# Notebook: a nanobody against a DUF3039 domain-containing protein

Target, DUF3039 domain-containing protein: MNGARRKAQSAISKGKCVSLAGLPIGCGKTVDPNKEFKNELSRREYGISGLCQSCQDKFDDMFSD

Starting nanobody, the first parent sequence, with both chains numbered sequentially: QVQLVESGGGLVQAGGSLRLSCAASGRTSRIFSVGWFRQAPGKEREFVAAIELLRGITYYADSVKGRFTISRDNAKNTVYLQMNSLKPEDTAVYYCAASRVPSDDPNDFEDADYWGQGTQVTVSS

Here is the predicted structure of the unmutated complex.
């Protein structure tokens, strides 16, 4: 069984952005938790979604409300 | 932080139609998918349909394909479930749910982070 939450947690435990084939976000790159995130909100979101800062920014840009 | 409110449920005869709405409020900027689940008395909650918000890809349980359509209205932060050709076995409480975790697997809708209160759909024969 592949779970999106399980995949995200695996990437987080390995210090990586979750890898999401076929999506414009989820790049799989290595994440340095000391330097990657521009604020605490983004760091907490990484702990849930597994997305690095640039992927979080891409998502926000696609849904600029 | 996100509140989901369902509406549109009710009583309808078999063969009829209903349209459910799920209105989202609060911090919706990190919602990656919105979906519908249903639970009939004495049964486990089951997946019905979802829409992935990044690309607009829709997913359906086999039991509802061809009869139900999920869609979204970005301007209103609202997702709809159009239910046609309803059957008594569609009777259930329908829940809107939203996920903060992106997925690239169409069968990967077992979890959600936010849930609505549910709306009753009853289909009489």
């Amino acid at each position: 069984m592949n779970g999106a939450r399980r995949k995200a947690q695996s990437a987080i435990s390995k210090g990586k952005c979750v890898s999401l084939a076929g999506l414009p976000i989820g790049c799989g790159k290595t994440v340095d938790p000391n330097k990657e995130f521009k604020n605490e909100l983004s760091r907490r979101e990484y702990g849930i979604s597994g997305l690095c800062q640039s992927c979080q920014d891409k998502f926000d840009d696609m849904f600029s409300d | 932080q996100v509140q989901l409110v369902e509406s549109g449920g009710g009583l309808v005869q078999a063969g009829g139609s209903l349209r459910l709405s799920c209105a989202a409020s609060g911090r919706t900027s990190r919602i990656f998918s919105v979906g519908w689940f249903r639970q009939a008395p004495g049964k486990e909650r089951e997946f019905v349909a979802a829409i992935e918000l990044l690309r607009g890809i829709t997913y359906y349980a086999d039991s509802v394909k061809g009869r139900f359509t999920i869609s979204r209205d970005n301007a209103k932060n609202t997702v709809y479930l159009q239910m046609n050709s309803l059957k008594p076995e569609d009777t259930a409480v329908y829940y809107c749910a939203a996920s903060r975790v992106p997925s690239d697997d169409p069968n990967d809708f077992e979890d959600a982070d936010y849930w609505g209160q549910g709306t009753q759909v009853t289909v009489s024969s």

The structures and binding outcomes below were all computed by a structure prediction model; none was measured.

## 1. p.Pro102Ile

This mutant carried one edit in CDR3, p.Pro102Ile, and came out with a predicted loss against the parent sequence. It was not carried forward. In the parent, the binder's Pro102 touched the target's Leu20, Ser49 and Leu51. The mutant gave no trustworthy placement, so the contacts of Ile102 are unknown. Because isoleucine is also hydrophobic, greasiness alone was probably not what this spot needed; proline's compact, rigid ring may have mattered.

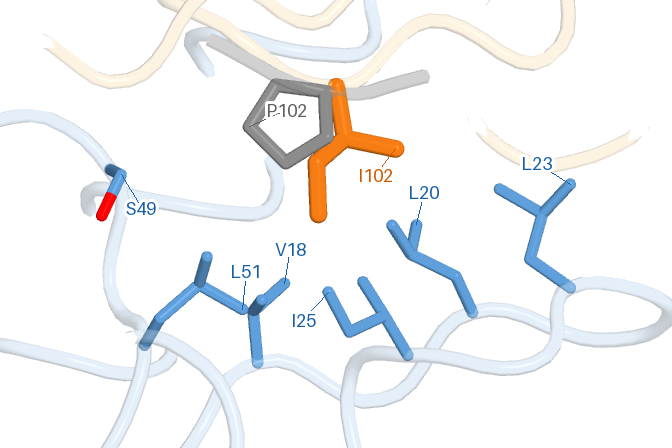
Close-up of p.Pro102Ile with target residues Val18, Leu20, Leu23, Ile25, Ser49 and Leu51; the old side chain is gray, the new one orange and the target's residues blue. Each close-up shows one of several predicted models, with close polar atoms joined by dashes; the text goes by what most predictions agree on, which may be fewer bonds.

## 2. p.Ser103Asn

The single CDR3 edit p.Ser103Asn left expected affinity about level with the parent sequence, and the parent was kept. Ser103 had only grazed the target's Ala4 and Leu23, whereas Asn103 rested more firmly against Ala4. Elsewhere, the binder's Arg30 gained contacts with Gln56 and Phe59, while Asp108 lost its contact with Ala4. The larger side chain probably reached Ala4 better, but these small exchanges seemed to cancel out.

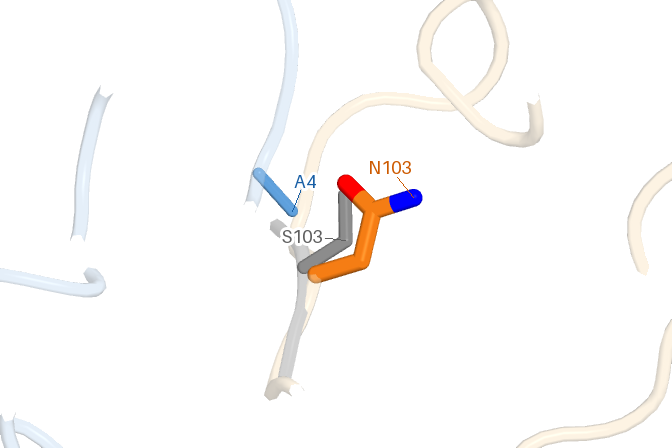
Close-up of p.Ser103Asn with target residue Ala4.

## 3. p.Phe32Glu, p.Leu53Trp and p.Arg55Gln

Here one edit fell in CDR1, p.Phe32Glu, and two in CDR2, p.Leu53Trp and p.Arg55Gln. The mutant was expected to reduce affinity, so the parent sequence stayed. Phe32 had sat against the target's Ile25, Leu51 and Phe59, and Leu53 against Phe63. Arg55 had touched Leu23 and hydrogen-bonded to the backbone of Gly22. No reliable pose replaced these contacts. A charged glutamate probably suits the greasy surroundings of position 32 poorly, but the three edits were not separated.

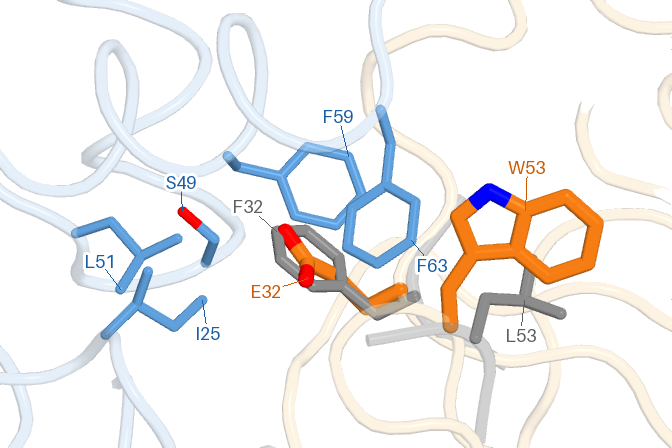
Close-up of p.Phe32Glu and p.Leu53Trp with target residues Ile25, Ser49, Leu51, Phe59 and Phe63.

## 4. p.Ser29Leu, p.Arg55Ser and p.Asp104Asn

This mutant combined p.Ser29Leu in CDR1, p.Arg55Ser in CDR2 and p.Asp104Asn in CDR3. Predicted binding was roughly unchanged, and the parent sequence was retained. Leu29 made no lasting contact with the target, where Ser29 had made only faint ones with Phe59 and Asp60. Ser55 gave up Arg55's contact with Leu23 and hydrogen bond to the Gly22 backbone, touching Pro24 instead. Asn104 lost the salt bridge to the target's Lys7 and the contact with Leu20, yet kept Leu23 and the hydrogen bond to the Ala21 backbone. Asparagine is polar but uncharged, which fits that pattern. New contacts from Arg30, Phe32 and Glu52 may have offset the losses.

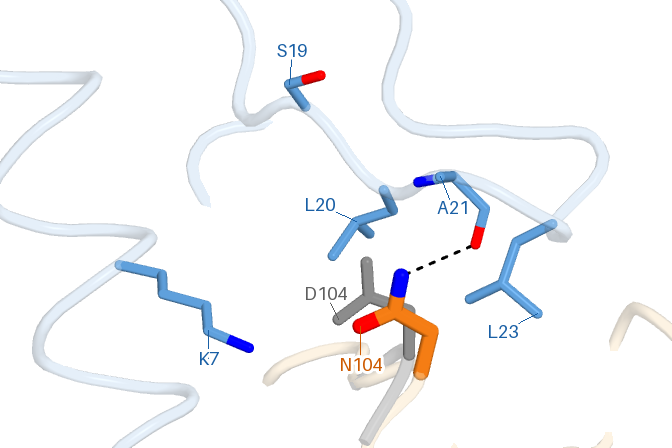
Close-up of p.Asp104Asn with target residues Lys7, Ser19, Leu20, Ala21 and Leu23.

## 5. p.Glu110Asp

With p.Glu110Asp as its only edit, this CDR3 mutant showed no clear predicted change, and the parent sequence stayed in place. Glu110 had brushed the target's Asn2; Asp110 brushed Met1, Asn2 and Gly3, just as lightly. Arg55 in CDR2 lost its contact with Leu23. The edit shortened the side chain but preserved its negative charge, which probably explains why so little changed.

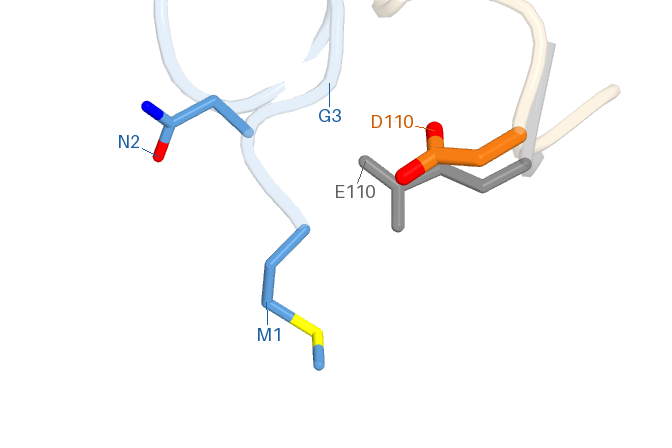
Close-up of p.Glu110Asp with target residues Met1, Asn2 and Gly3.

## 6. p.Phe32Ser, p.Glu110Leu and p.Ala112Tyr

One CDR1 edit, p.Phe32Ser, was joined by two in CDR3, p.Glu110Leu and p.Ala112Tyr. The result was a predicted loss, and the parent sequence was not replaced. Phe32 had covered the target's Ile25, Leu51 and Phe59. Glu110 and Ala112 had made only light contacts, with Asn2 and Arg5 respectively. The mutant's pose was too uncertain to show what the new side chains did. Serine is small and polar, so it probably could not fill phenylalanine's place, though the other two edits may have contributed.

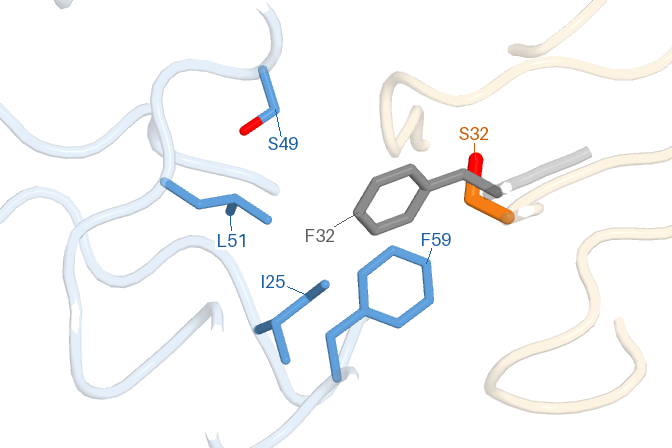
Close-up of p.Phe32Ser with target residues Ile25, Ser49, Leu51 and Phe59.

## 7. p.Leu54Lys and p.Ser99Trp

The edits were p.Leu54Lys in CDR2 and p.Ser99Trp in CDR3, and together they brought a predicted gain. Both were carried forward into a new parent sequence. Leu54 had touched the target's Ile25, Phe59, Met62 and Phe63; Lys54 kept all but Ile25 and added a hydrogen bond to the Phe59 backbone. Ser99 had no steady contact, while Trp99 lightly met Asn2. Arg30 gained a salt bridge with Glu45 and a contact with Phe59, but Pro102 lost Ser49 and Leu51. The larger, aromatic Trp99 may have extended the interface, though this mutant could not say which edit helped.

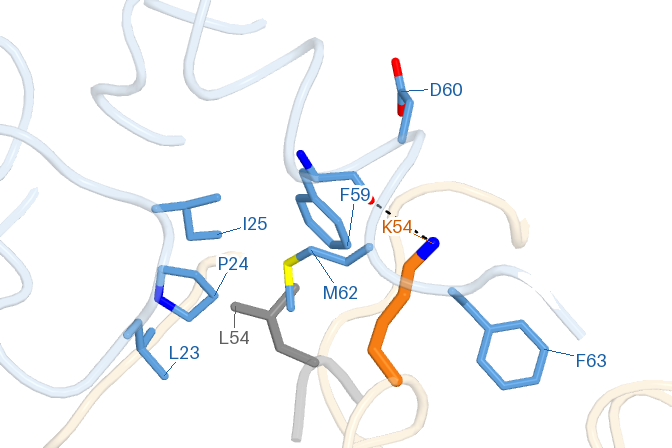
Close-up of p.Leu54Lys with target residues Leu23, Pro24, Ile25, Phe59, Asp60, Met62 and Phe63.

## 8. p.Asp105Tyr

The lone CDR3 edit p.Asp105Tyr was expected to reduce affinity relative to the new parent sequence, which therefore stood. In that parent, Asp105 formed a salt bridge with the target's Lys7. Tyrosine carries no negative charge to pair with the lysine, a likely reason for the loss. The mutant's own contacts could not be modelled with confidence.

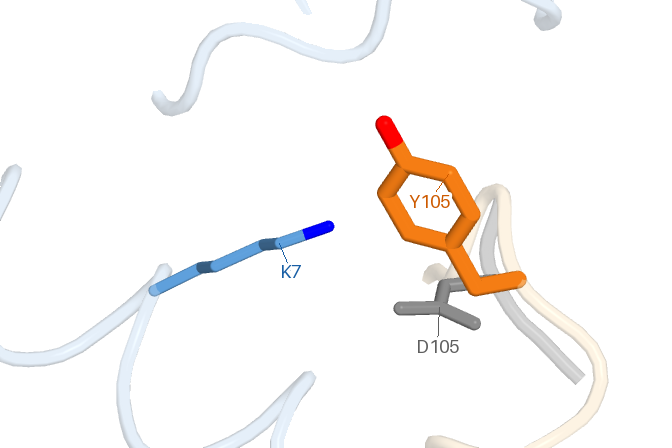
Close-up of p.Asp105Tyr with target residue Lys7.

## 9. p.Phe32Tyr, p.Pro102Ser and p.Ser103Ala

This mutant paired p.Phe32Tyr in CDR1 with p.Pro102Ser and p.Ser103Ala in CDR3. It suffered a large predicted loss, and none of the edits was kept. In the parent sequence, Phe32 touched the target's Leu23 and Phe59, Pro102 touched Ile25, and Ser103 skimmed Ala4, Leu20 and Leu23. The model offered no dependable new arrangement. Swapping proline for small, polar serine probably weakened a hydrophobic contact, but the share of each edit remained unknown.

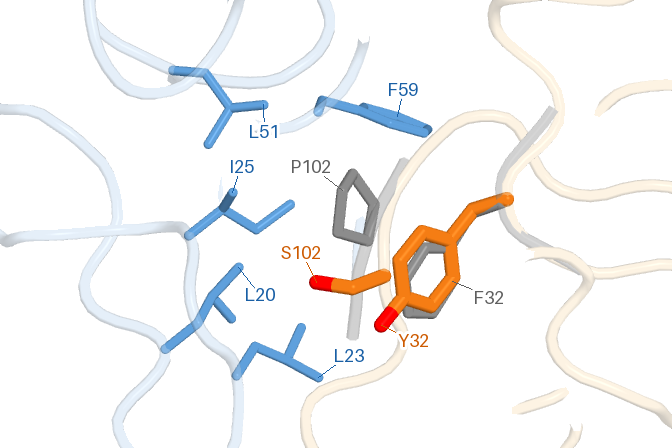
Close-up of p.Pro102Ser and p.Phe32Tyr, the mutant laid onto the parent's pose, with target residues Leu20, Leu23, Ile25, Leu51 and Phe59.

## 10. p.Asp104Leu and p.Asp108Gly

Two CDR3 aspartates were replaced, through p.Asp104Leu and p.Asp108Gly. Expected affinity fell far below that of the parent sequence, which was kept. Asp104 had hydrogen-bonded to the backbones of the target's Ala21 and Gly22 and touched Leu20, Gly22 and Leu23. Asp108 had touched Gly3 and Ala4 and formed a salt bridge with Lys7. Neither leucine nor glycine has a polar side chain to take over those roles, which probably hurt. The new pose was unresolved, and the two edits could not be told apart.

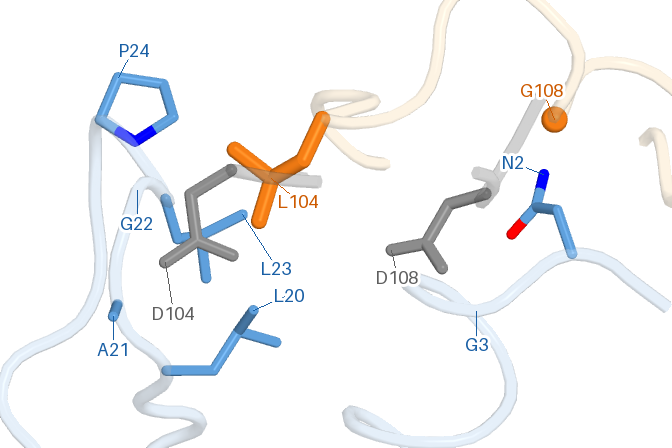
Close-up of p.Asp104Leu and p.Asp108Gly with target residues Asn2, Gly3, Leu20, Ala21, Gly22, Leu23 and Pro24.

## 11. p.Asp104Ile

On its own, the CDR3 edit p.Asp104Ile caused a large predicted loss, leaving the parent sequence unchanged. Asp104 still held the contacts described in the previous mutant, including its hydrogen bonds to the backbones of Ala21 and Gly22. Isoleucine's hydrocarbon side chain cannot form such bonds, a likely reason for the drop. With no other edit present, the loss belonged to position 104, even though the mutant's pose was unclear.

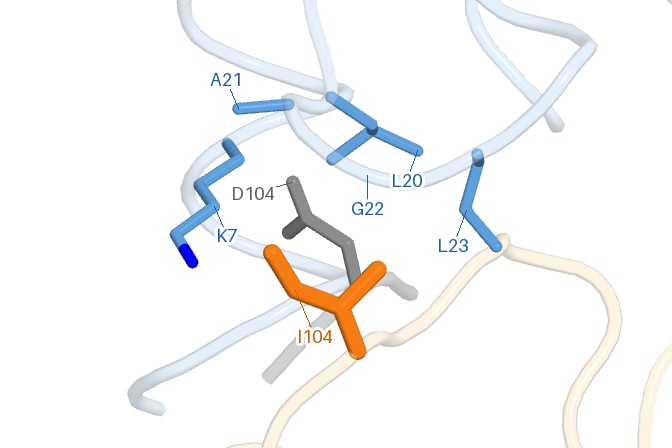
Close-up of p.Asp104Ile with target residues Lys7, Leu20, Ala21, Gly22 and Leu23.

## 12. p.Pro102Ile and p.Glu110Gln

Both edits, p.Pro102Ile and p.Glu110Gln, lay in CDR3, and the pair was predicted to bind far worse than the parent sequence. Neither was carried forward. Pro102 had touched the target's Ile25. Glu110, now more engaged than in the starting design, had formed a salt bridge with Arg6 and a hydrogen bond to the Gly3 backbone. Glutamine is uncharged and so could not keep the salt bridge, which may have added to the cost of losing proline. No confident structure was available to divide the blame.

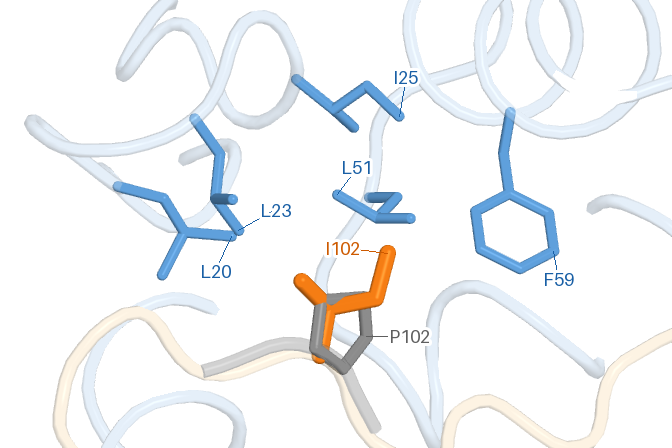
Close-up of p.Pro102Ile with target residues Leu20, Leu23, Ile25, Leu51 and Phe59.

## 13. p.Pro102Tyr and p.Asp104Gly

The CDR3 edits p.Pro102Tyr and p.Asp104Gly together gave another large predicted loss, so the parent sequence remained. Pro102 had rested on the target's Ile25, and Asp104 had bonded to the backbones of Ala21 and Gly22. Glycine has no side chain with which to replace those hydrogen bonds, and tyrosine is much bulkier than proline. Either change could plausibly have done harm; the poorly defined pose did not show which dominated.

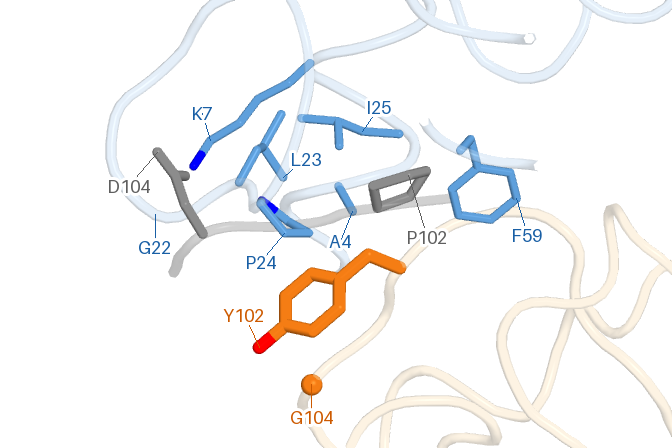
Close-up of p.Pro102Tyr and p.Asp104Gly with target residues Ala4, Lys7, Gly22, Leu23, Pro24, Ile25 and Phe59.

## 14. p.Lys54Leu

The only edit, p.Lys54Leu, returned this CDR2 position to its starting residue while Trp99 stayed. It gave a predicted gain and became part of the new parent sequence. Lys54 had touched the target's Phe59, Met62 and Phe63 and hydrogen-bonded to the Phe59 backbone. Leu54 gave up that bond and Phe63 but touched Pro24, Ile25, Phe59 and Met62. Phe32 also regained Ile25 and Leu51. Uncharged leucine probably suited this greasy patch better. The parent now differed from the starting design only by Trp99, which pointed to that residue as the source of the earlier gain.

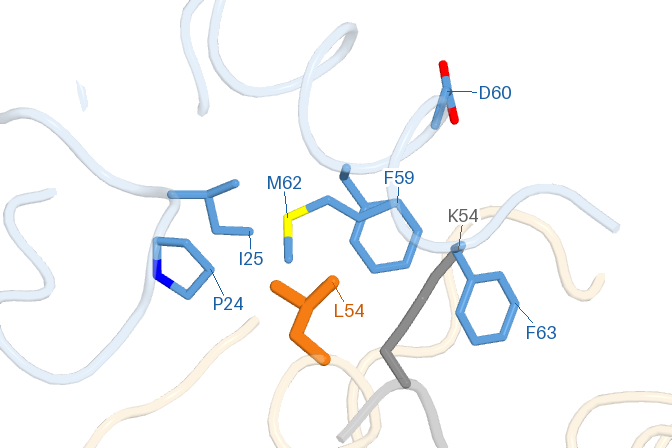
Close-up of p.Lys54Leu with target residues Pro24, Ile25, Phe59, Asp60, Met62 and Phe63.

## 15. p.Trp99Gln

A single CDR3 edit, p.Trp99Gln, led to a large predicted loss, and Trp99 was kept. The tryptophan had only skimmed the target's Asn2, whereas Gln99 hydrogen-bonded to it. The local contacts therefore did not explain the result. Phe32 lost Ile25 and Leu51 in the same model, so the aromatic bulk of Trp99 may have supported the interface indirectly.

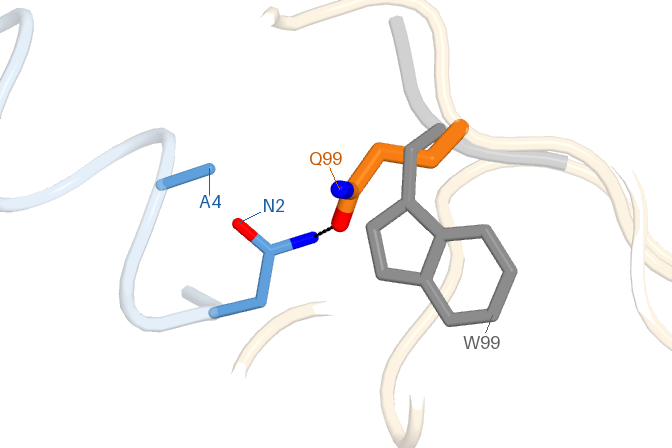
Close-up of p.Trp99Gln with target residues Asn2 and Ala4.

## 16. p.Phe32Ile, p.Asp104Thr and p.Asp113Asn

CDR1 received p.Phe32Ile, and CDR3 received p.Asp104Thr and p.Asp113Asn. This mutant was expected to reduce affinity greatly, and the parent sequence was retained. Phe32 had covered the target's Ile25, Leu51 and Phe59; Asp104 had bonded to the Ala21 and Gly22 backbones; Asp113 had formed a salt bridge with Arg5 and a hydrogen bond with Asn2. The edits removed one aromatic ring and two negative charges, a plausible combined cost. Without a firm pose, no single edit could be blamed.

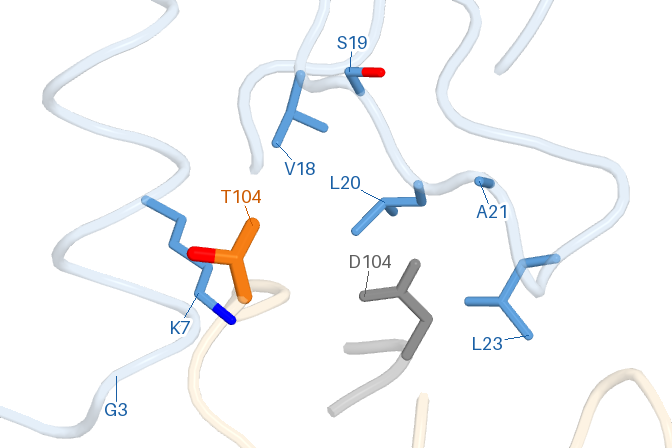
Close-up of p.Asp104Thr, the mutant laid onto the parent's pose, with target residues Gly3, Lys7, Val18, Ser19, Leu20, Ala21 and Leu23.

## 17. p.Val101Ala and p.Ser103Thr

Two neighboring CDR3 sites changed, by p.Val101Ala and p.Ser103Thr, with a predicted gain. Both edits entered the new parent sequence. Ala101 kept Val101's contacts with the target's Ala4 and Arg5 but lost Ile48 and Ser49. Thr103 settled against Ala4, where Ser103 had only skimmed it. Arg30 gained a hydrogen bond to Gln56, and Phe32 gained Ser49. Threonine's extra methyl group may have improved the fit at Ala4, but the edits were never tested apart.

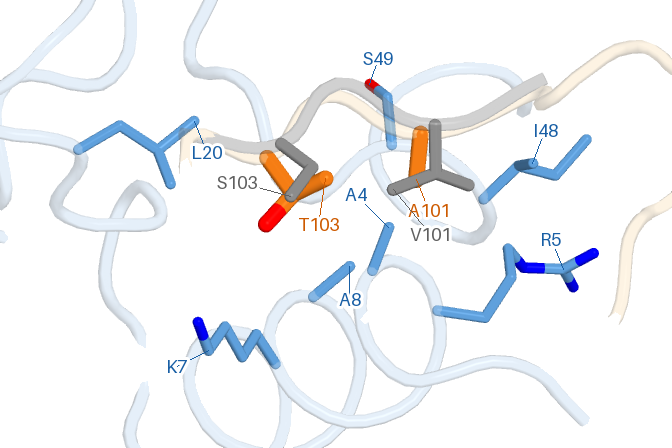
Close-up of p.Val101Ala and p.Ser103Thr with target residues Ala4, Arg5, Lys7, Ala8, Leu20, Ile48 and Ser49.

## 18. p.Phe32Tyr, p.Arg55Ser and p.Pro106Ile

The edits were p.Phe32Tyr in CDR1, p.Arg55Ser in CDR2 and p.Pro106Ile in CDR3. Together they were expected to enhance affinity, and all three were carried forward. Tyr32 kept Phe32's contacts with the target's Ile25, Ser49, Leu51 and Phe59 and added a hydrogen bond to Glu45. Ser55 lost the bond to the Gly22 backbone and only grazed Leu23 and Pro24. Position 106 had no steady target contact before or after. Asp104 regained its salt bridge with Lys7, while Asp105 lost its own. Tyrosine's ring and added hydroxyl offer a likely reason for the gain, though its share was not isolated.

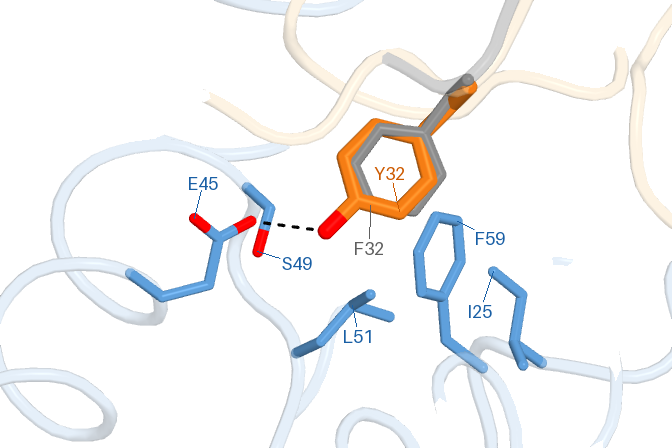
Close-up of p.Phe32Tyr with target residues Ile25, Glu45, Ser49, Leu51 and Phe59.

## The overall best design

The last mutant was the overall best, with a large predicted gain over the starting design. It carried Tyr32, Ser55, Trp99, Ala101, Thr103 and Ile106: QVQLVESGGGLVQAGGSLRLSCAASGRTSRIYSVGWFRQAPGKEREFVAAIELLSGITYYADSVKGRFTISRDNAKNTVYLQMNSLKPEDTAVYYCAAWRAPTDDINDFEDADYWGQGTQVTVSS

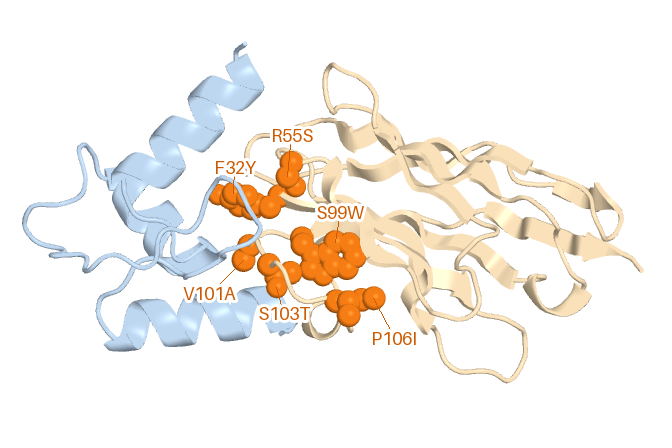
The whole final complex, with the target pale blue, the binder pale orange and the side chains that differ from the start shown as orange spheres.

## What this target wants from a binder

The predictions favored an aromatic residue at position 32, set against the target's Ile25, Leu51 and Phe59. Tyrosine appeared in both a poor and a good mutant, so its advantage over phenylalanine is unproven. Leucine at 54 was preferred to lysine on the neighboring greasy surface, and proline at 102 outlasted every replacement, though only isoleucine was tested alone. Tryptophan at 99 was strongly favored over glutamine, for reasons its direct contacts do not show.

Acidic side chains in CDR3 suited the target's basic Lys7, Arg5 and Arg6 and its exposed backbone near Ala21. Asp104 had the strongest support: isoleucine failed there alone, while asparagine was tolerated in one combination. Asp105 was better than tyrosine. At 110, aspartate could stand in for glutamate. Keeping Asp108 and Asp113 is sensible but less certain, since they changed only alongside other edits.

Position 55 seemed tolerant of serine, and 103 of small polar residues. The predictions advise against putting charge or small polar groups at 32, or greasy side chains at 104.